The surface covered by this 68-residue minibinder lies on an outer membrane beta-barrel protein from Helicobacter. It spans several strands and nearby loops, with many hydrophobic side chains and some polar ones. The structures below are model-generated, and their binding effects are predicted rather than measured.

Target: MKKLSLSLLFAAGFAMSTQAASIMGFEISPEFGLGAGQTKQTISSADTNFKDYSVFGRIWLGAFDFVVAPQIKYDFNSYSNSDDNYRNLQYGVSAGYNIGLFVARLTPYVGVNYSSFNKFYKDTTAYNAGLKLKFDLIPISLGVLYTYQKPENEGTKQEVKMQSIQALLGVHF

Starting binder: SAKEIAAAIRDIPDTQIAIREMEANGEDPEKIMEAKDNLLKKVRRLFELIVEFIEENGDPGKIADLFN

Predicted structure:
């Protein structure tokens, strides 16, 4: 099932990406995918690392080389004690610039998101910076994403510095 | 490891170029699809290598400091 689903998504994404890239210098490229990495929380001088898995979606809208992407991302942060696990919803906009390579396209980008949590932390603003590599011959992108936010803990009222770095694997339509 | 990541980053463009040549030469569509599936497997492996590197070596603060 997973191999068949990937093949169907691959074919559909390839066809749509090719058509979108050829129309009048405008680009519409929906993307959804998965992320994996770490979030480091720093409170005063103490650091705690969480495994950070995510699902995300974004729609790249561009005039040729400049792109903006409304985006949404849902992170599952896990620690050794499951009571400390939490989830983080982020949505906002990234902006970037497409750099054509011979067989791929590289997109550095930065963004800003509203960030909310299922527990422990108050809403905050998250800032992201990333690199996306979209392959020409398959409808797949690969990237790295850094996210910075400083939410306040609801109980202690202390700011917690959260820095995340993740690898992203996306499918383009 | 960083060496494995670098090797994969170099290998993937070479694989893509080889597929482009297969398409230009009009090779069997099934062989081309199999080559693209192999490319997908290489991209998946690179993703896994990057995740492993982050989990083993990636303090997000340290990585950000290297760029500053």
């Amino acid at each position: 099932m997973k191999k068949l689903s990937l093949s169907l998504l691959f074919a559909a994404g390839f066809a749509m990406s090719t058509q979108a890239a050829s129309i009048m210098g405008f680009e519409i490229s929906p993307e959804f995918g998965l992320g994996a990495g770490q979030t480091k929380q720093t409170i005063s001088s103490a650091d705690t690392n969480f495994k950070d898995y995510s699902v995300f979606g974004r729609i790249w809208l561009g005039a040729f080389d400049f792109v903006v992407a409304p985006q949404i991302k849902y992170d599952f942060n896990s620690y050794s004690n499951s009571d400390d696990n939490y989830r983080n919803l982020q949505y906002g906009v990234s902006a970037g610039y497409n750099i054509g390579l011979f067989v791929a396209r590289l997109t550095p980008y930065v963004g800003v998101n509203y960030s909310s949590f299922n527990k422990f932390y108050k809403d905050t603003t998250a800032y992201n910076a990333g690199l996306k590599l979209k392959f020409d011959l398959i409808p797949i992108s690969l990237g790295v994403l850094y996210t910075y936010q400083k939410p306040e803990n609801e109980g202690t009222k202390q700011e917690v510095k959260m820095q995340s770095i993740q690898a992203l694997l996306g499918v383009h339509f | 490891s960083a060496k494995e990541i670098a090797a994969a980053i170099r290998d993937i463009p070479d694989t893509q170029i080889a597929i482009r040549e297969m398409e230009a030469n009009g090779e069997d569509p099934e062989k081309i699809m199999e080559a693209k599936d192999n490319l997908l497997k290489k991209v998946r492996r690179l993703f896994e290598l990057i995740v492993e590197f982050i989990e083993e070596n990636g303090d997000p603060g340290k990585i950000a400091d290297l760029f500053n």

The binder has three helices. Every mutation is in the binder, and each variant is built on and compared with the baseline, the best design so far.

Suppose K36Y and I54K are present in helix 2. Lys36 grazes target Leu137 and Ile138, while Ile54 packs against target Gly37, Gln38, Ile165 and Gln166, with a backbone hydrogen bond to Gln38. Would the binder become poorer?

Result: Yes, it is predicted to be far poorer, and no reliable pose emerges. Burying a charge in place of Ile54 is a plausible cause, though K36Y may contribute.

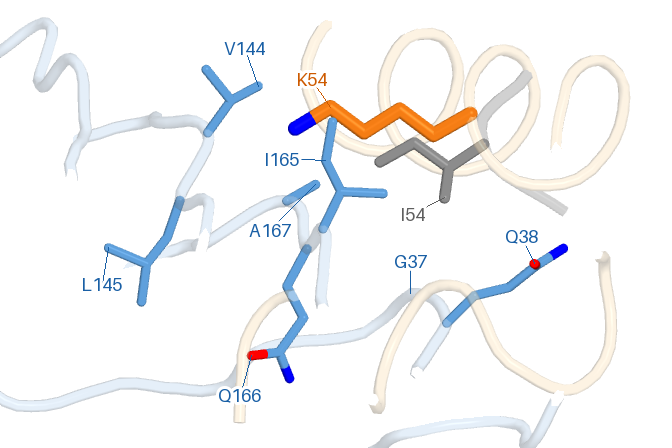
I54K laid onto the earlier pose near target Gly37, Gln38 and Ile165, with the old side chain gray, the new one orange and target residues blue. Each close-up shows one of several predicted models, with close polar atoms joined by dashes; the description keeps to bonds found in a majority of the models.

Gln16 in helix 1 rests on target Val103 and Leu137, and Leu40 in helix 2 on target Ile138 and Ile140. True or false: Q16T with L40W would favor binding.

Result: True, by prediction, and this becomes the baseline. Thr16 keeps the same partners, while Trp40 reaches target Ile140 and Leu169. Binder Pro13 gains target Val103, and binder Arg20 stops packing on Leu137. Either new side chain may suit this greasy surface better.

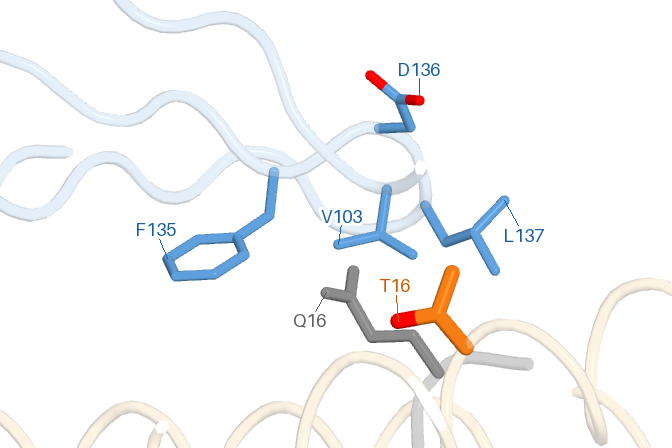
Q16T beside target Val103 and Leu137.

In helix 2, Leu39 contacts target Ile138, and Glu55 has a backbone hydrogen bond with target Gln38. Does L39A with E55N give the target a stronger partner?

Result: No, the predicted partner is much weaker, with no dependable pose. Alanine probably leaves Ile138 poorly covered, but the two effects cannot be separated.

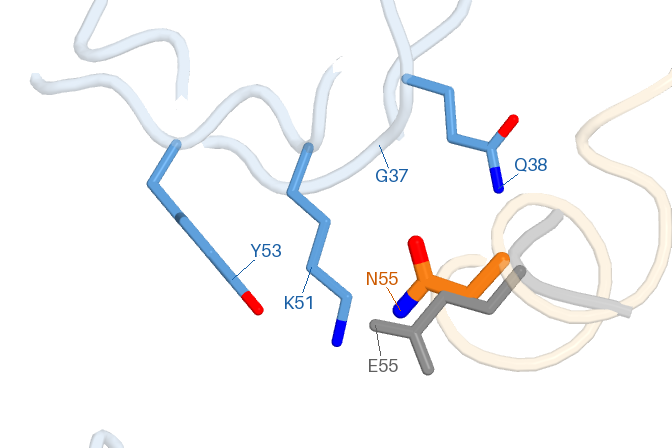
E55N laid onto the earlier pose near target Gly37, Gln38, Lys51 and Tyr53.

In helix 1, Pro13 lies against target Val103, and Glu23 brushes target Leu137. What does P13T with E23M do to the interaction?

Result: It tightens the modelled interaction, and both mutations carry forward. Thr13 only skims Val103 and Met23 only skims Leu137, so the contacts do not explain the gain.

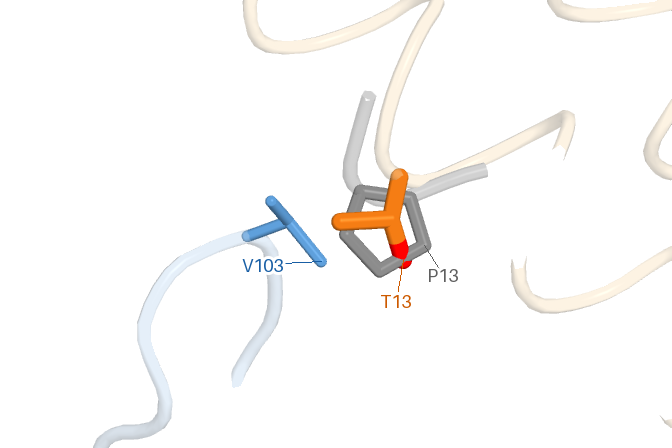
P13T beside target Val103.

Next come A8S, E48D, E55W and I63L. Ala8 and Glu48 have no steady partners, Glu55 has its backbone bond with target Gln38, and Ile63 in helix 3 meets target Tyr146 and Ile165. Should this variant keep, gain or lose binding?

Result: It is expected to gain, and all four mutations enter the baseline. Trp55 lies against target Gly37, Lys51 and Tyr53 and hydrogen-bonds to the Gly37 backbone. Leu63 retains Ile165, while Ser8 and Asp48 stay clear. The broad indole ring plausibly helps, though its effect is not isolated.

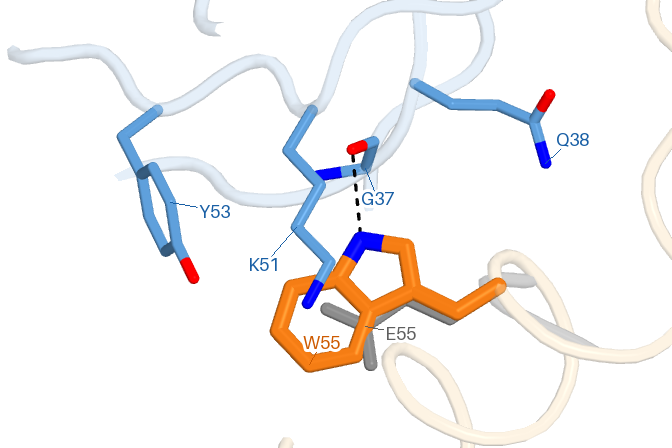
E55W among target Gly37, Gln38, Lys51 and Tyr53.

Ile54 now sits against target Gly37, Ile165, Gln166 and Ala167, still bonded to Gln38, whereas Lys62 in helix 3 has no lasting contact. Does I54K with K62R help, hurt or stay neutral?

Result: It hurts predicted binding badly, leaving no trustworthy pose. Both variants containing I54K fare this way, suggesting that this site tolerates a buried charge poorly.

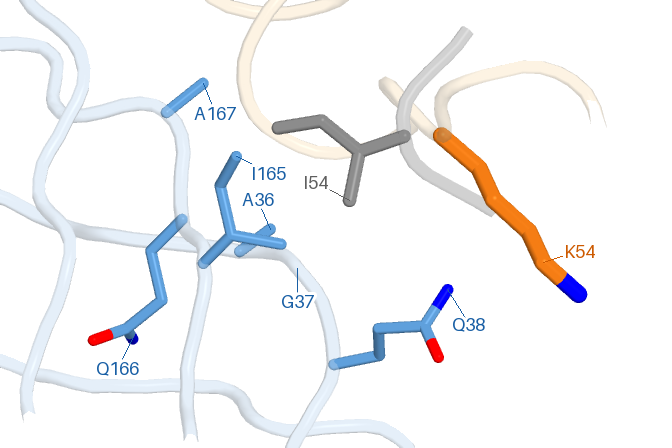
I54K laid onto the earlier pose near target Gly37, Ile165 and Ala167.

Suppose A7P and W40L are present. Ala7 in helix 1 stays clear of the target, and Trp40 covers target Ile140 and Leu169. Would the binder become poorer?

Result: No, it is predicted to be about as good, so the baseline stands. Leu40 returns to target Ile138 and Ile140, and binder Lys36 loses its packing on Ile138. Tryptophan therefore seems dispensable here.

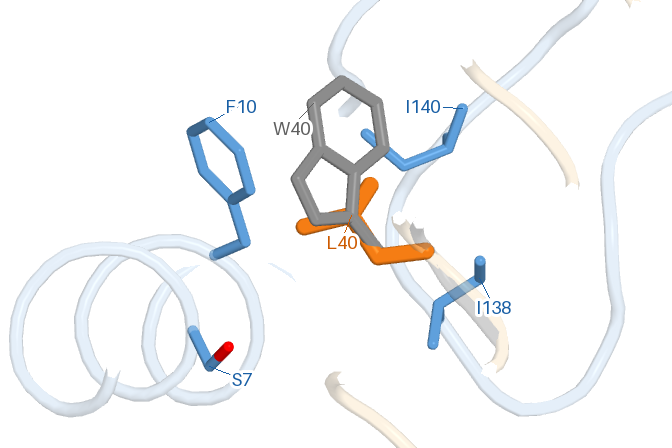
W40L near target Ile138 and Ile140.

Neither Gly61 in helix 3 nor the terminal Asn68 steadily touches the target. True or false: G61S with N68H would favor binding.

Result: False; computed binding is essentially unaffected. Ser61 just reaches target Lys40 and His68 finds no partner, as might be expected of peripheral positions.

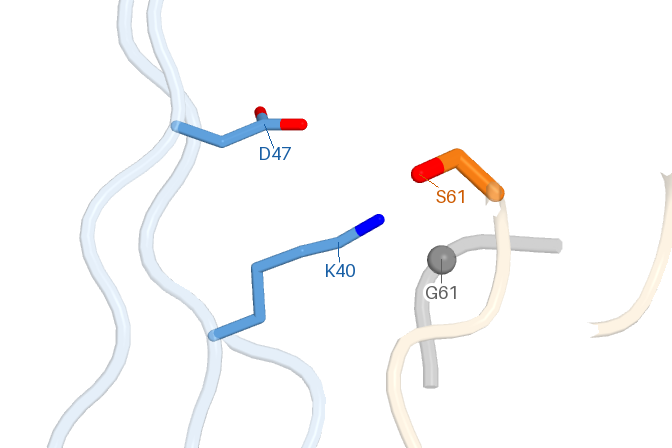
G61S near target Lys40 and Asp47.

Ile19 in helix 1 leans on target Leu137, and Arg44 in helix 2 grazes target Leu169. Does I19A with R44M make a stronger partner?

Result: No, a weaker one is predicted. Met44 settles on Leu169, but binder Trp40 loses that contact, and Ala19 hardly reaches Leu137. Reduced cover of the loop leucine may be the cost.

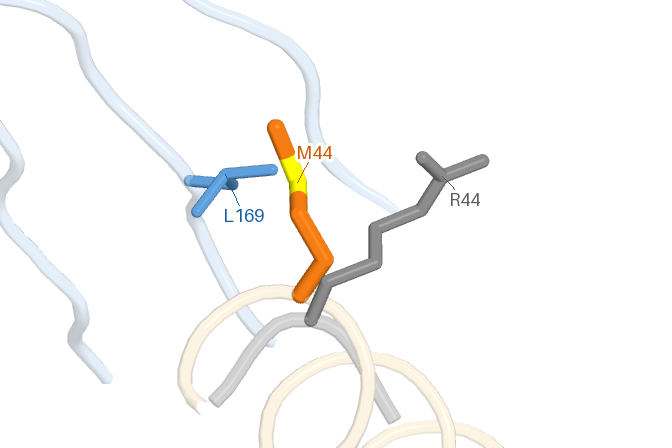
R44M beside target Leu169.

Consider I12E, K36E, L46V and F47M. Ile12 contacts target Phe135, Lys36 target Ile138, and Leu46 target Leu142, while Phe47 spans target Leu142, Ala167, Leu168 and Leu169. What happens to the interaction?

Result: It loosens greatly in the prediction, and no credible pose remains. Adding acids beside hydrophobic residues while trimming the central packing could be harmful in several ways at once.

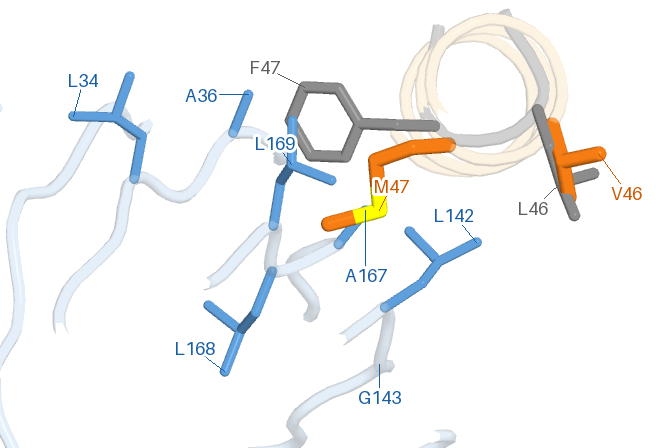
F47M and L46V laid onto the earlier pose near target Leu142, Ala167 and Leu169.

Ile12 rests on target Phe135, and Asp59, in the loop before helix 3, forms a salt bridge with target Lys40. Should I12V with D59P keep, gain or lose binding?

Result: It is expected to keep it. Val12 still meets Phe135, and Pro59 packs against target Gln38, Thr39, Lys40, Gln163 and Ile165. This packing may offset the loss of both the salt bridge and binder Ile54's backbone bond to Gln38.

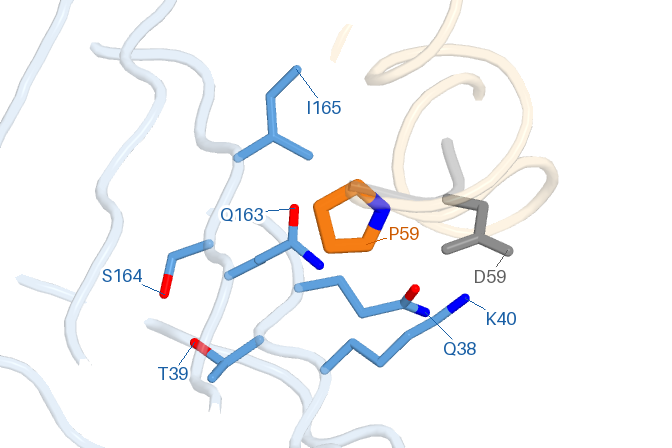
D59P among target Gln38, Lys40, Gln163 and Ile165.

Now I12V, at the contact with target Phe135, is paired with G58Q, at a loop glycine that brushes target Gln38. Does this help, hurt or stay neutral?

Result: The predicted effect is neutral. Val12 again holds Phe135, so a smaller hydrophobe appears sufficient. Backbone hydrogen bonds form from Gln58 to target Asn49 and from binder Asn57 to target Gln38, without evident benefit.

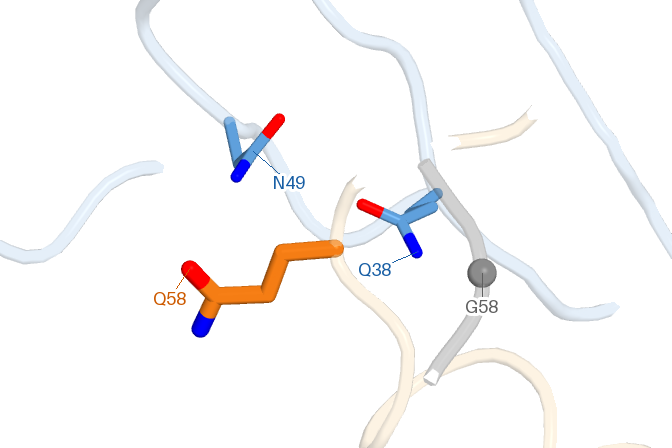
G58Q near target Gln38 and Asn49.

Suppose K62A and D65E are present, replacing helix 3 residues with no steady target contact. Would the binder become poorer?

Result: No, it is modelled as roughly equal. Both positions remain off the interface, which probably explains the tolerance, although binder Gly58 gains a backbone bond to target Asn49.

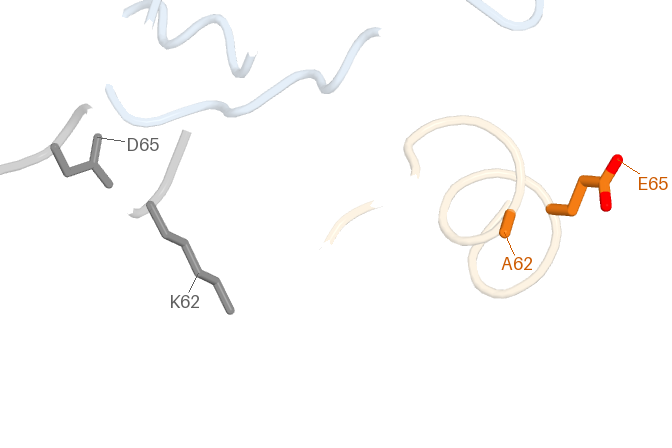
K62A and D65E, with no target residue close enough to draw.

Gly61 and Asn68 have no regular partners in the baseline. True or false: G61N with N68F would favor binding.

Result: False; predicted binding hardly changes. Asn61 skims target Gln163, Phe68 stays clear, and binder Ile54 loses its backbone bond to target Gln38. An added hydrophobe seems to offer little without a surface to cover.

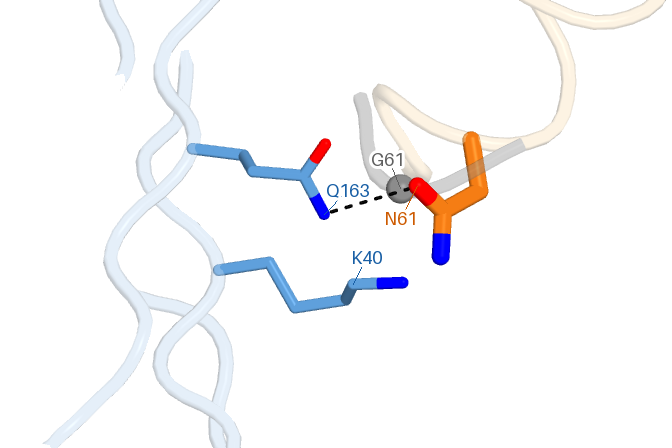
G61N near target Lys40 and Gln163.

At the start of helix 3, Pro60 meets target Lys40, Gln163 and Ile165, while Gly61 has no steady contact. Does P60F with G61S make a stronger partner?

Result: No, an equivalent one is predicted. Phe60 keeps those neighbors and adds target Ser164, and Ser61 brushes Lys40. This edge apparently accommodates a larger ring without rewarding it.

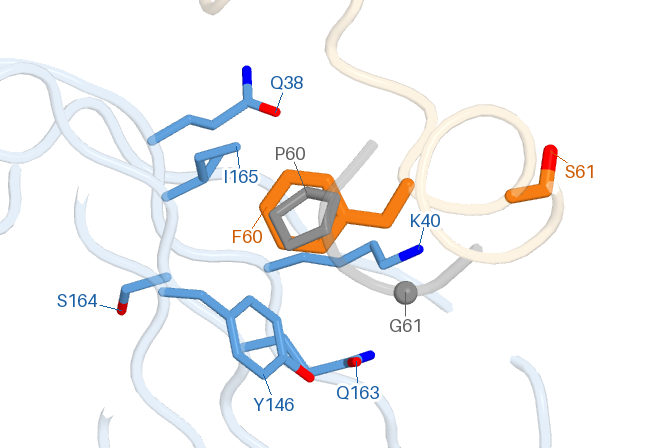
P60F and G61S near target Lys40, Gln163, Ser164 and Ile165.

Take T13I, I17M, R20I and L39E. Thr13 grazes target Val103, Ile17 packs against target Phe102, and Leu39 against target Ile138. Arg20 hydrogen-bonds to the Phe102 backbone and forms a salt bridge with target Asp136. What happens to the interaction?

Result: The modelled interaction loosens. Ile13, Met17 and Ile20 make only glancing contacts with the loops, and Glu39 sits against Ile138. Lost arginine bonds, lighter packing and an acid on a greasy surface could each contribute.

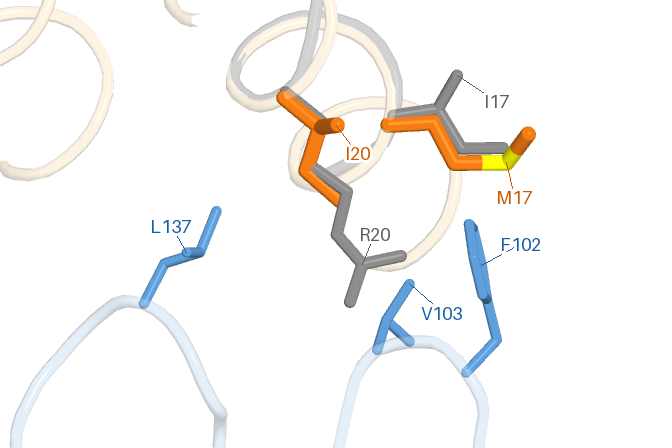
R20I and I17M near target Phe102, Val103 and Leu137.

Consider L39V, W40L, G58H and N68D. Leu39 contacts target Ile138, Trp40 covers target Ile140 and Leu169, Gly58 grazes target Gln38, and Asn68 has no steady partner. Should the variant keep, gain or lose binding?

Result: It is expected to lose binding. Val39 scarcely reaches Ile138, and binder Lys36 slips off it. Leu40 meets Ile138 and Ile140, His58 makes a backbone bond to target Asn49, and Asp68 stays clear. Since W40L was tolerated earlier, shortening Leu39 is a reasonable suspect.

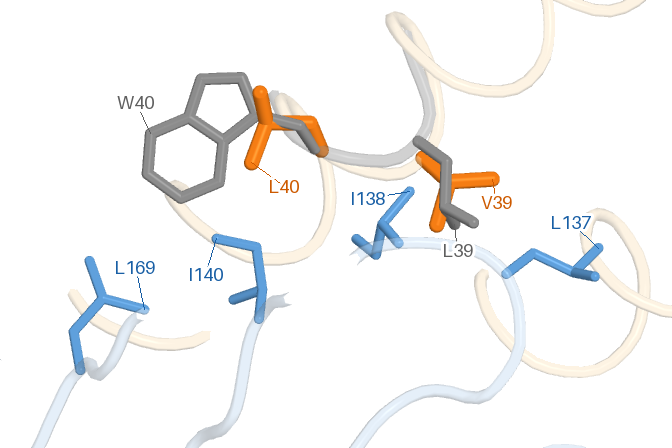
W40L and L39V near target Ile138, Ile140 and Leu169.

Arg44 brushes target Leu169, and Phe47 spreads over target Leu142, Ala167, Leu168 and Leu169. Does R44G with F47S help, hurt or stay neutral?

Result: It hurts predicted binding. Gly44 has no partner, Ser47 retains only Leu142 and Leu169, and binder Trp40 trades target Leu169 for Pro139. Removing the ring probably thins the packing, and glycine may destabilize the helix.

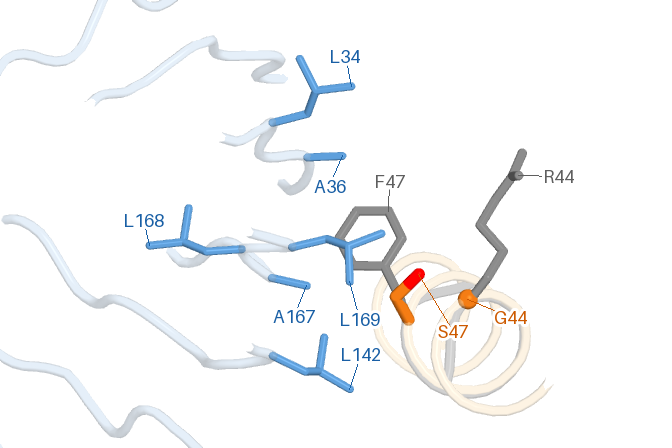
F47S and R44G near target Leu142, Ala167 and Leu169.

The best design overall carries A8S, P13T, Q16T, E23M, L40W, E48D, E55W and I63L. It is predicted to bind far better than the starting binder, with a confidently modelled interface.

Final binder: SAKEIAASIRDITDTTIAIREMMANGEDPEKIMEAKDNLWKKVRRLFDLIVEFIWENGDPGKLADLFN

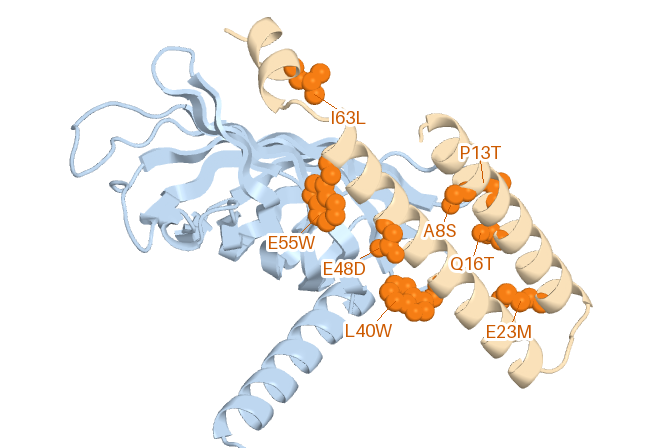
The final complex, with the target pale blue, the binder pale orange and side chains that differ from the start as orange spheres.

The predictions favor a hydrophobic helix 2 face: leucine at binder position 39 against target Ile138, tryptophan or leucine at 40 against Ile140, phenylalanine at 47 over Leu142 and Ala167 to Leu169, and isoleucine at 54 by Gly37 and Ile165. Tryptophan at 55 extends this cover to target Lys51 and Tyr53. On helix 1, they favor isoleucine or valine at 12 against target Phe135, isoleucines at 17 and 19 against Phe102 and Leu137, and arginine at 20 to pair with Asp136. Binder positions 58 to 62, 65 and 68 tolerate change.

Because every variant combines mutations, these preferences are inferences. They argue most clearly against lysine at binder position 54, and also against shrinking positions 19, 39 or 47 or placing acids against the target's hydrophobic side chains.